# Side-chain recognition in a minibinder for an LptA/OstA family protein

The target, an LptA/OstA family protein from Gammaproteobacteria (possibly a single domain of it), has the sequence: VVLRQGSMQVESDEASLYQAESRAELNGDVRIRDNGALIVGDHADVQLDTGEAKVDNAEYVMHKSRIRGNALYAKRAENAIIRLKDGTYTTCEPNSNAWQLKGSNITLNPATGFGTATNV

The 64-residue starting binder has the sequence: AKLKITKRKARYIRYRIKRAGIDPNRYLRRLLRRLRYIKRRAKTKIIRRRLIYLISITYIILPA

Predicted starting complex, target first:
């Protein structure tokens, strides 16, 4: 099942659409793609009006900056800023585990390719 | 309105369109273009939300 909002494309095994709230609930192998970013999880909630999204048990890749990691959840804002809760951050190759940073709050900007972290 | 859709249900809807003698890909892509055009001109939040809902359904049925 494939769903689009603006430049964002979301895939999952199933989707529930709620017209009154203009939102979608996505379950099973959830993948969100936008601006060279990929976020994968098992459940997502998307506000179709704005493109805001929350992905549970998230793994992410920022292709241009080569940033990758995971998080308890990832939130994508209307301006495409990605905020991670209790997540990791690394610039290592996908098949490398040389190092990583952990933080309670990680912010990623797909447009610039930069991220910040707190409580490391 | 509330609608739950799986991959299997989307495939079935496409099959029903095809069985009706309509090319599902061509029809759904044309429908999507028209819905986007109308949404761009929509003046109220209620109308925009209804169009977003219909656009989302159309995307779900259309193969990737």
């Amino acid at each position: 099942v494939v769903l689009r909002q603006g430049s964002m494309q979301v895939e999952s095994d199933e989707a529930s659409l709620y017209q009154a709230e203009s939102r979608a609930e996505l379950n099973g192998d959830v993948r969100i793609r936008d601006n060279g970013a990929l976020i994968v999880g098992d459940h997502a909630d998307v506000q179709l009006d704005t493109g805001e999204a929350k992905v549970d048990n998230a793994e992410y890749v920022m292709h241009k900056s080569r940033i990758r990691g995971n998080a308890l959840y990832a939130k994508r804002a209307e301006n495409a800023i990605i905020r991670l809760k209790d997540g990791t951050y690394t610039t290592c190759e996908p098949n490398s585990n040389a190092w990583q940073l952990k933080g309670s709050n990680i912010t990623l900007n797909p447009a610039t390719g930069f991220g910040t972290a707190t409580n490391v | 309105a509330k609608l739950k859709i799986t991959k299997r249900k989307a495939r079935y809807i496409r099959y029903r369109i095809k069985r009706a003698g309509i090319d599902p890909n061509r029809y759904l892509r044309r429908l999507l273009r028209r819905l986007r055009y109308i949404k761009r001109r929509a003046k109220t939040k209620i109308i925009r939300r209804r169009l977003i809902y219909l656009i989302s359904i159309t995307y779900i049925i259309l193969p990737a």

The target site comprises the strand segments Val1 to Arg4 and Asp13 to Tyr18, a helical turn from Gln19 to Glu21, the strand residues Gln9, Ser22 and Gln47, and the loop residues Leu48 and Asp49. All structures and binding changes here are computed, not observed.

Each variant is compared with the template, the best design so far. The first template is the starting binder, which cannot be placed reliably on the target.

## 1. L3I

For binding to the target, L3I is predicted to be beneficial. The binder now takes a defined position, with Ile3 in its strand lying against target Leu17 and hydrogen-bonding to it backbone to backbone. Isoleucine is β-branched and favors extended conformations, which may help the strands pair. This variant becomes the template.

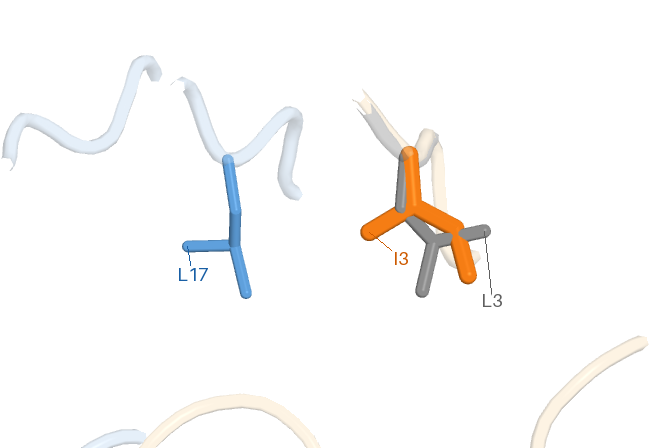
L3I beside target Leu17, with the old side chain gray, the new one orange and target residues blue. Only one of the repeated predictions is pictured each time, with dashes for its possible hydrogen bonds; the text counts only contacts that most of the models share.

## 2. K2Y + I46A

Predicted binding under K2Y + I46A is improved. Binder Lys2 rests against target Tyr18; tyrosine keeps that contact and also meets target Ser16, to which it hydrogen-bonds. Position 46, in the binder's third helix, makes no lasting contact with either side chain.

Binder Tyr59 settles onto target Val2 and Leu3, while binder Arg36 comes near the like-charged target Arg4. Tyr2 is the more evident contributor, but neither mutation is tested alone. Both are carried forward.

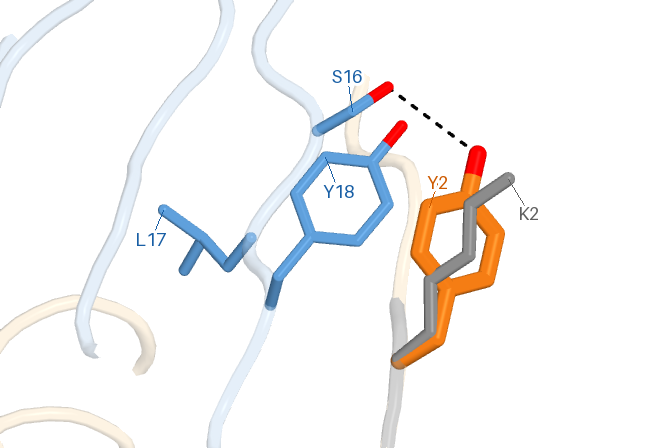
K2Y with target Ser16, Leu17 and Tyr18.

## 3. Y2F + Y53F

Once Y2F + Y53F is made, the binder is expected to grip the target more loosely than the template does. Binder Phe2 still covers target Ser16 and Tyr18 but has no hydroxyl for the hydrogen bond. In the third helix, Phe53 retains the tyrosine's contacts with target Leu17 and Gln19 and adds Tyr18. Binder Lys4 no longer nestles against target Glu14. The missing hydrogen bond is a plausible cause, though not an isolated one, and both tyrosines stay.

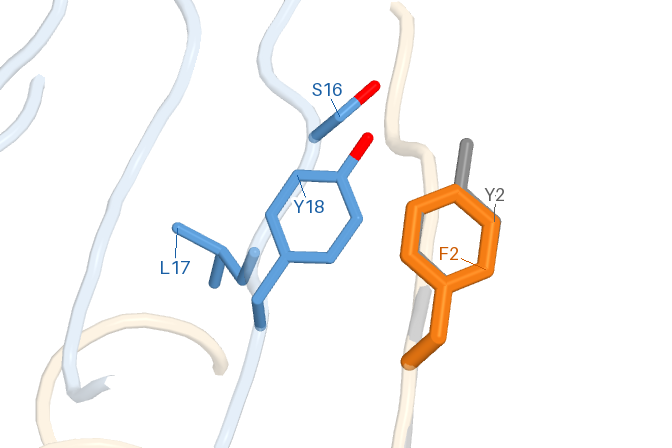
Y2F with target Ser16, Leu17 and Tyr18.

## 4. S56T

With S56T, the binder appears in the model to bind more tightly. Ser56, in its third helix, only grazes target Leu3, Leu17 and Leu48, whereas threonine sits firmly against them. The added methyl group probably fills space among these leucines. Binder Lys4 loses its packing against target Glu14 here too, so that loss need not be decisive. Thr56 joins the template.

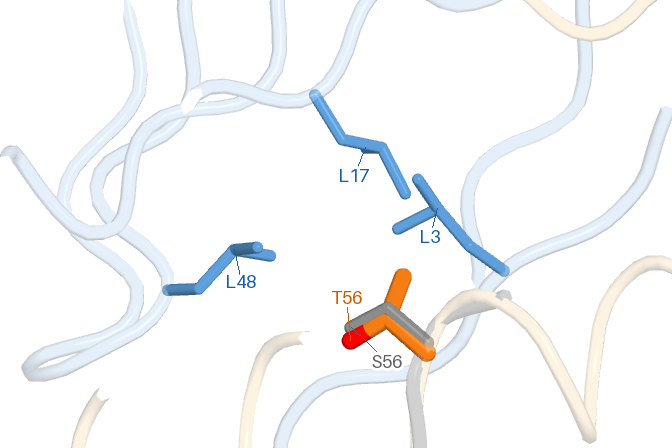
S56T among target Leu3, Leu17 and Leu48.

## 5. T56M

T56M is a predicted loss for binding. Methionine still reaches target Leu17 and Leu48 but gives up Leu3. Greater hydrophobicity is apparently not enough, and a compact, branched side chain seems to fit better than a long, flexible one. Thr56 is retained.

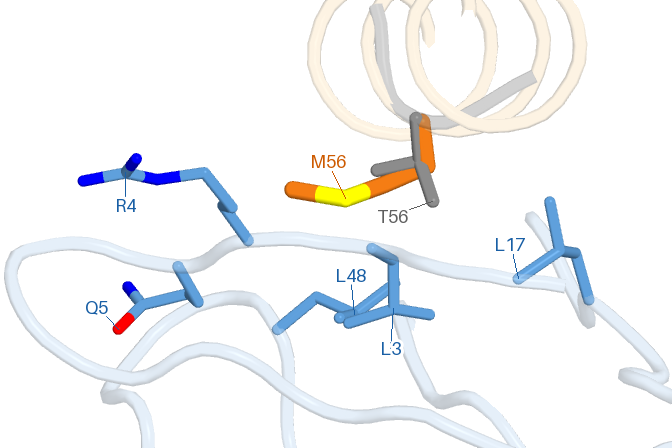
T56M with target Leu3, Arg4, Gln5, Leu17 and Leu48.

## 6. I52W

For binding, I52W is predicted to be very harmful. Ile52, in the binder's third helix, leans on target Leu48; with tryptophan, no reliable complex emerges. The rigid indole may be too large for this position. The template is unchanged.

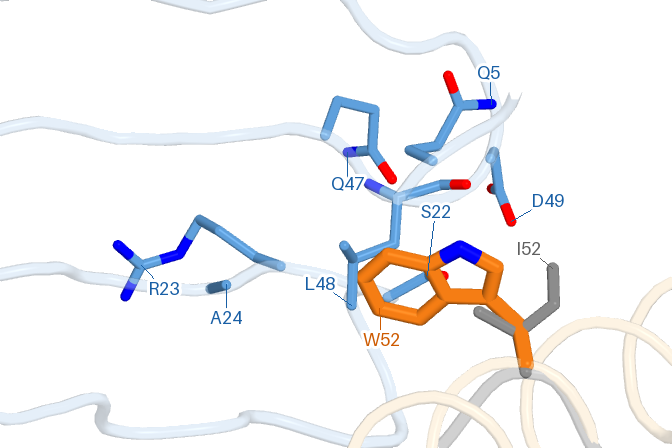
I52W overlaid on the template's pose, near target Ser22, Gln47, Leu48 and Asp49.

## 7. K45R

Predicted binding under K45R is preserved. Lysine and arginine at this position in the third helix both merely brush target Asp49. The charge is conserved, and the guanidinium group finds no firmer interaction. Lys45 stays.

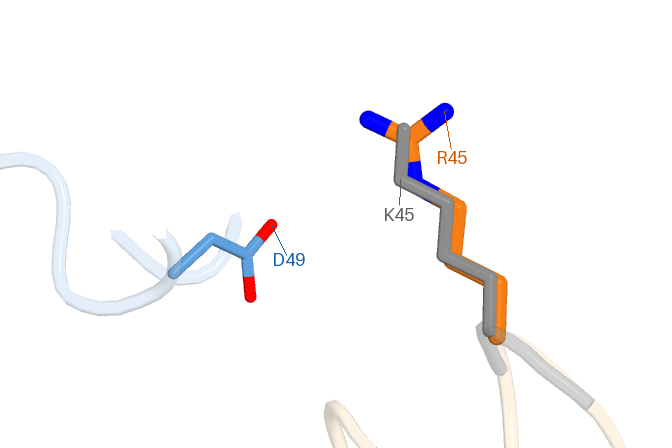
K45R near target Asp49.

## 8. Y2V + Y53R

Once Y2V + Y53R is made, the binder is expected to grip far more loosely, and its position becomes uncertain. Valine cannot reproduce binder Tyr2's hydrogen bond to target Ser16, and arginine puts a charge where binder Tyr53 lies on target Leu17 and Gln19. Either change could be responsible, and neither is kept.

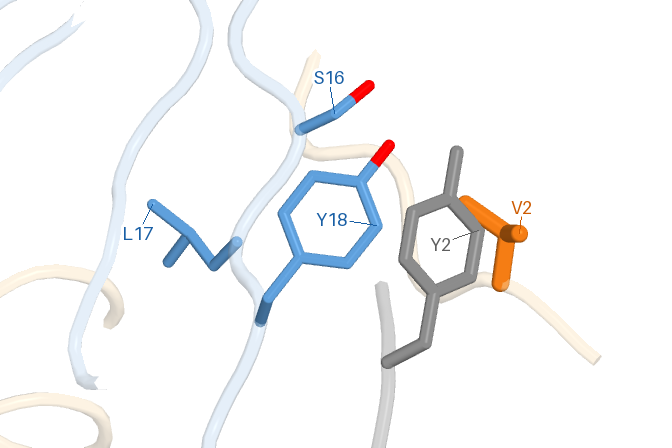
Y2V overlaid on the template's pose, with target Ser16, Leu17 and Tyr18.

## 9. I52Q

With I52Q, the modelled binder appears to bind just as tightly. Glutamine contacts target Leu48 as isoleucine does, and binder Lys4 regains its packing against target Glu14. Position 52 thus tolerates a polar group, which is consistent with bulk being tryptophan's problem. The template keeps Ile52.

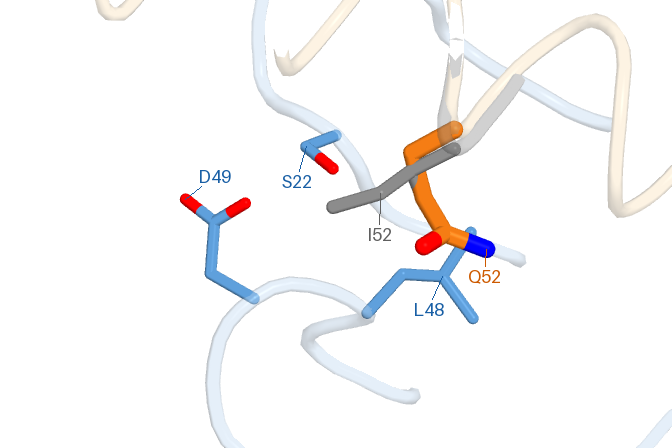
I52Q with target Ser22, Leu48 and Asp49.

## 10. K4M + R49Y

K4M + R49Y is a large predicted loss for binding, leaving no dependable placement. In the template, binder Lys4 forms a salt bridge with target Glu14. Binder Arg49, in the third helix, forms another with target Asp49, hydrogen-bonds to the backbone of target Ala20 and lies along target Glu21 and Ser22. Neutral replacements can make neither salt bridge, a likely explanation, though their separate costs are unknown. Both charged residues stay.

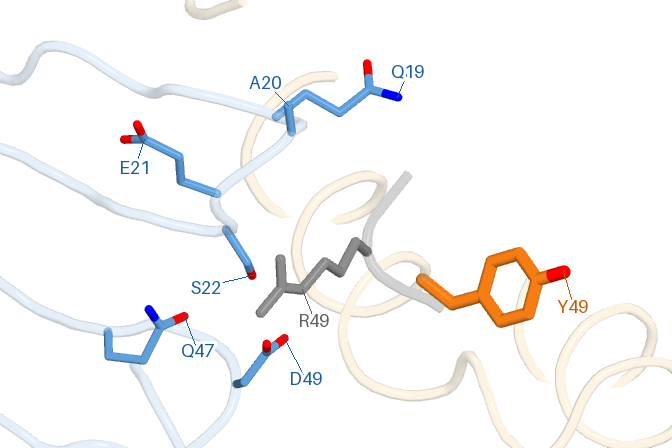
R49Y overlaid on the template's pose, with target Ala20, Glu21, Ser22 and Asp49.

## 11. I60V

For binding, I60V is predicted to be harmful. Both side chains, late in the binder's third helix, touch target Val1 and Leu3. Elsewhere, binder Tyr53 gains contact with target Tyr18 and binder Arg49 loses it with target Glu21. These shifts do not clearly explain the result, although the smaller valine may bury less nonpolar surface. Ile60 is retained.

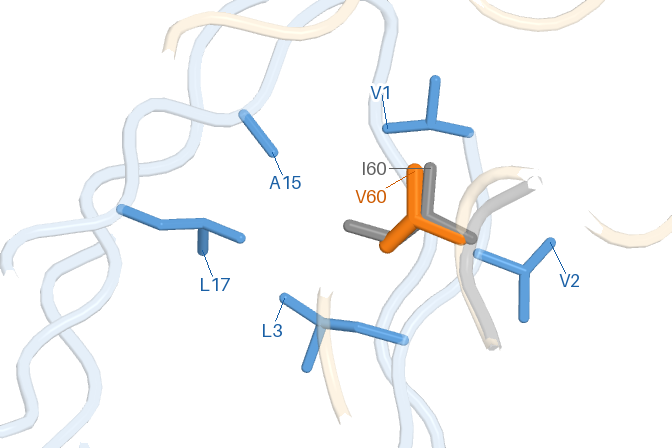
I60V with target Val1, Val2, Leu3, Ala15 and Leu17.

## 12. Y2V + I3V

Predicted binding under Y2V + I3V is severely impaired. Binder Val2 still touches target Tyr18 but loses both the packing and the hydrogen bond with Ser16. Binder Val3 preserves the backbone pairing and side-chain contact with target Leu17, while binder Arg49 slips from target Glu21.

Every variant that replaces Tyr2 so far fares worse, which suggests that it matters, but each carries a second mutation. The template stands.

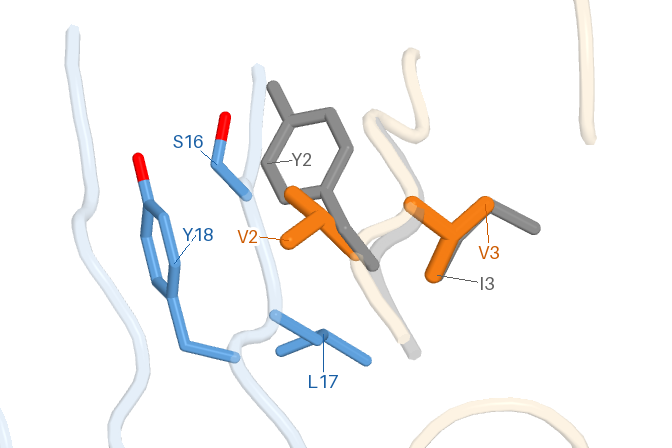
Y2V + I3V with target Ser16, Leu17 and Tyr18.

## 13. T6I

Once T6I is made, the binder is expected to grip much more loosely and has no well-defined position. Thr6, in the loop after the binder's strand, only skims target Val1, Asp13 and Glu14, so its contacts explain little. The hydroxyl may support the loop, or isoleucine may sit poorly beside acidic groups. Thr6 stays.

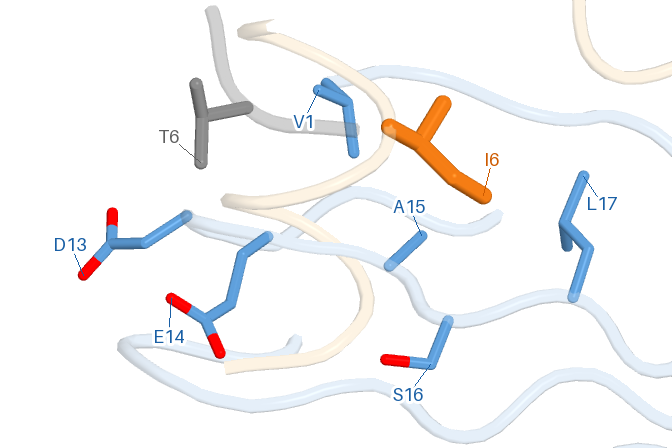
T6I overlaid on the template's pose, near target Val1, Asp13 and Glu14.

## 14. K7D + I60N

With K7D + I60N, the binder appears in the model to bind far less tightly. Lys7, in its first helix, lightly touches target Val1 and Asp13; aspartate, which Asp13 could repel, makes no lasting contact. Binder Asn60 keeps target Val1 and gains Val2, including a hydrogen bond to its backbone, but leaves Leu3.

Binder Ile5 gains target Val1 and Leu17, yet binder Thr56 and Tyr59 both lose target Leu3, and Thr56 also loses Leu48. The new contacts seem not to repay this disrupted packing. Neither mutation is isolated, and neither is kept.

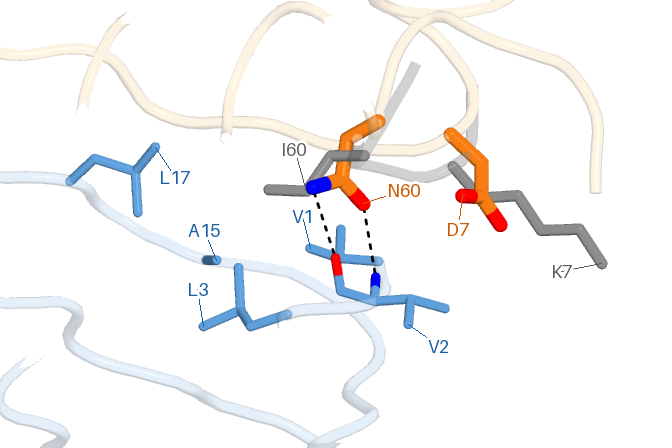
K7D + I60N with target Val1, Val2, Leu3, Ala15 and Leu17.

## 15. I52Y

I52Y is a large predicted loss for binding. Binder Ile52's contact with target Leu48 gives way to a complex that cannot be modelled reliably. Since glutamine is tolerated while tyrosine and tryptophan are not, the likely obstacle is a bulky ring. Ile52 remains.

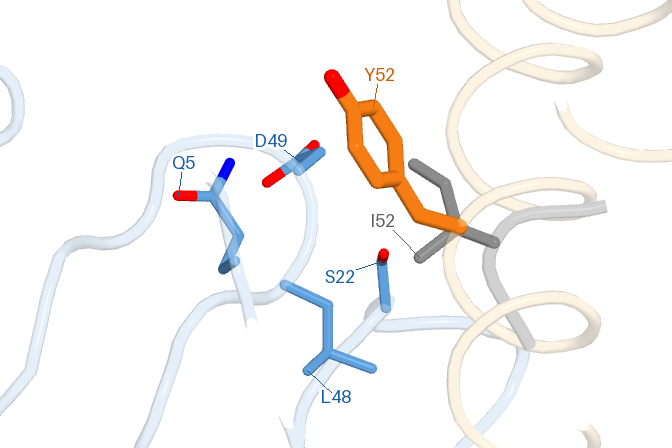
I52Y with target Gln5, Ser22, Leu48 and Asp49.

## 16. K39L + P63T

For binding, K39L + P63T is predicted to be beneficial. Position 39, in the binder's second helix, has no persistent target contact before or after. Near the end of the third helix, Thr63 just reaches target Val2, which the proline does not. Binder Ile5 gains contact with target Ala15, and binder Ile60 loses it with target Leu3.

These small shifts leave the gain largely unexplained. Leucine favors helices and threonine restores a backbone NH, so either could act through the binder's own fold. Both enter the template.

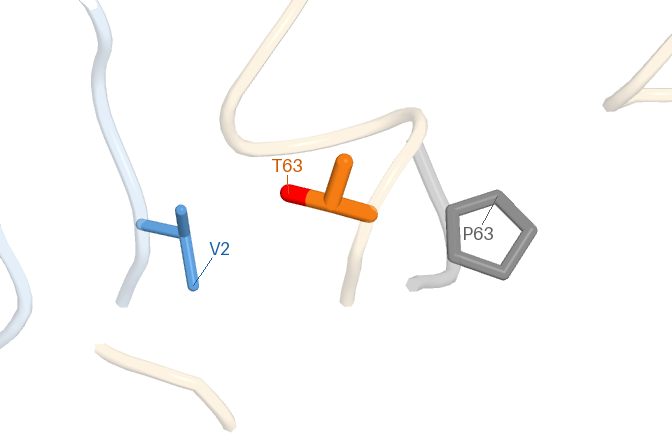
P63T near target Val2.

## 17. Y53R + Y59Q

Predicted binding under Y53R + Y59Q is greatly impaired, with no reliable arrangement of the complex. In the template, binder Tyr53 covers target Leu17 and Gln19, and binder Tyr59 spans target Val2, Leu3 and Arg4. Flexible polar side chains probably replace these broad rings poorly. Y53R also occurs in variant 8, but never alone, so the cost cannot be apportioned. Both tyrosines stay.

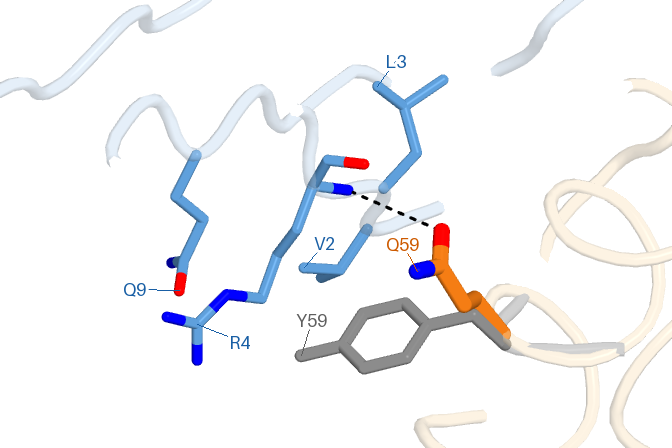
Y59Q with target Val2, Leu3, Arg4 and Gln9.

## 18. A1P

Once A1P is made, the binder is expected to grip about as tightly as the template does. At its N-terminus, proline keeps alanine's packing and backbone hydrogen bond with target Gln19, while binder Tyr53 adds contact with target Tyr18. An interaction made through the main chain may depend little on the side chain. Ala1 is retained.

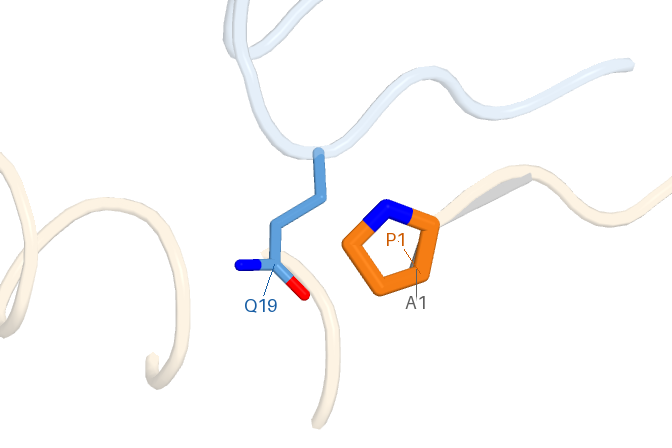
A1P beside target Gln19.

## The resulting design

The best design is variant 16, which carries K2Y + L3I + K39L + I46A + S56T + P63T. It has a confidently modelled interface and is predicted to bind far better than the starting binder.

Its sequence is: AYIKITKRKARYIRYRIKRAGIDPNRYLRRLLRRLRYILRRAKTKAIRRRLIYLITITYIILTA

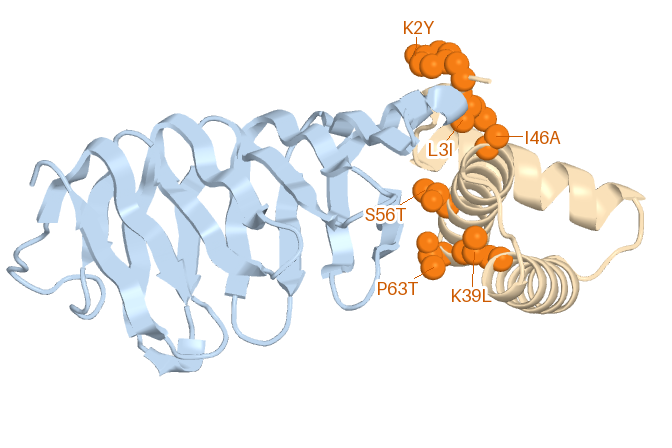
The final complex, with the target pale blue, the binder pale orange and side chains that differ from the start as orange spheres.

## What the target asks of a binder

The predictions favor a binder whose N-terminal segment pairs with the target's backbone, through Ala1, Ile3 and Ile5 opposite target Gln19, Leu17 and Ala15. Isoleucine is preferred to leucine at position 3. Tyrosine suits position 2, offering a ring to target Tyr18 and a hydrogen bond to target Ser16.

The binder's third helix supplies the other half of the interface. The predictions favor a compact threonine at 56 among target Leu3, Leu17 and Leu48, and isoleucine at 60 against target Val1. Tyrosines at 53 and 59 give broad coverage, while binder Ile57 and Arg50 add contact with target Leu17 and Gln19, respectively. Positive charges at binder positions 4 and 49 complement target Glu14 and Asp49. The evidence for the tyrosines and these charges comes only from paired mutations.

The predictions argue against large aromatic rings at binder position 52, methionine at 56, valine at 60 and isoleucine at 6. They also disfavor the combinations that replace the interface tyrosines, remove the salt bridges or pair Asp7 with Asn60. Proline at 1, arginine at 45 and glutamine at 52 are tolerated without predicted gain.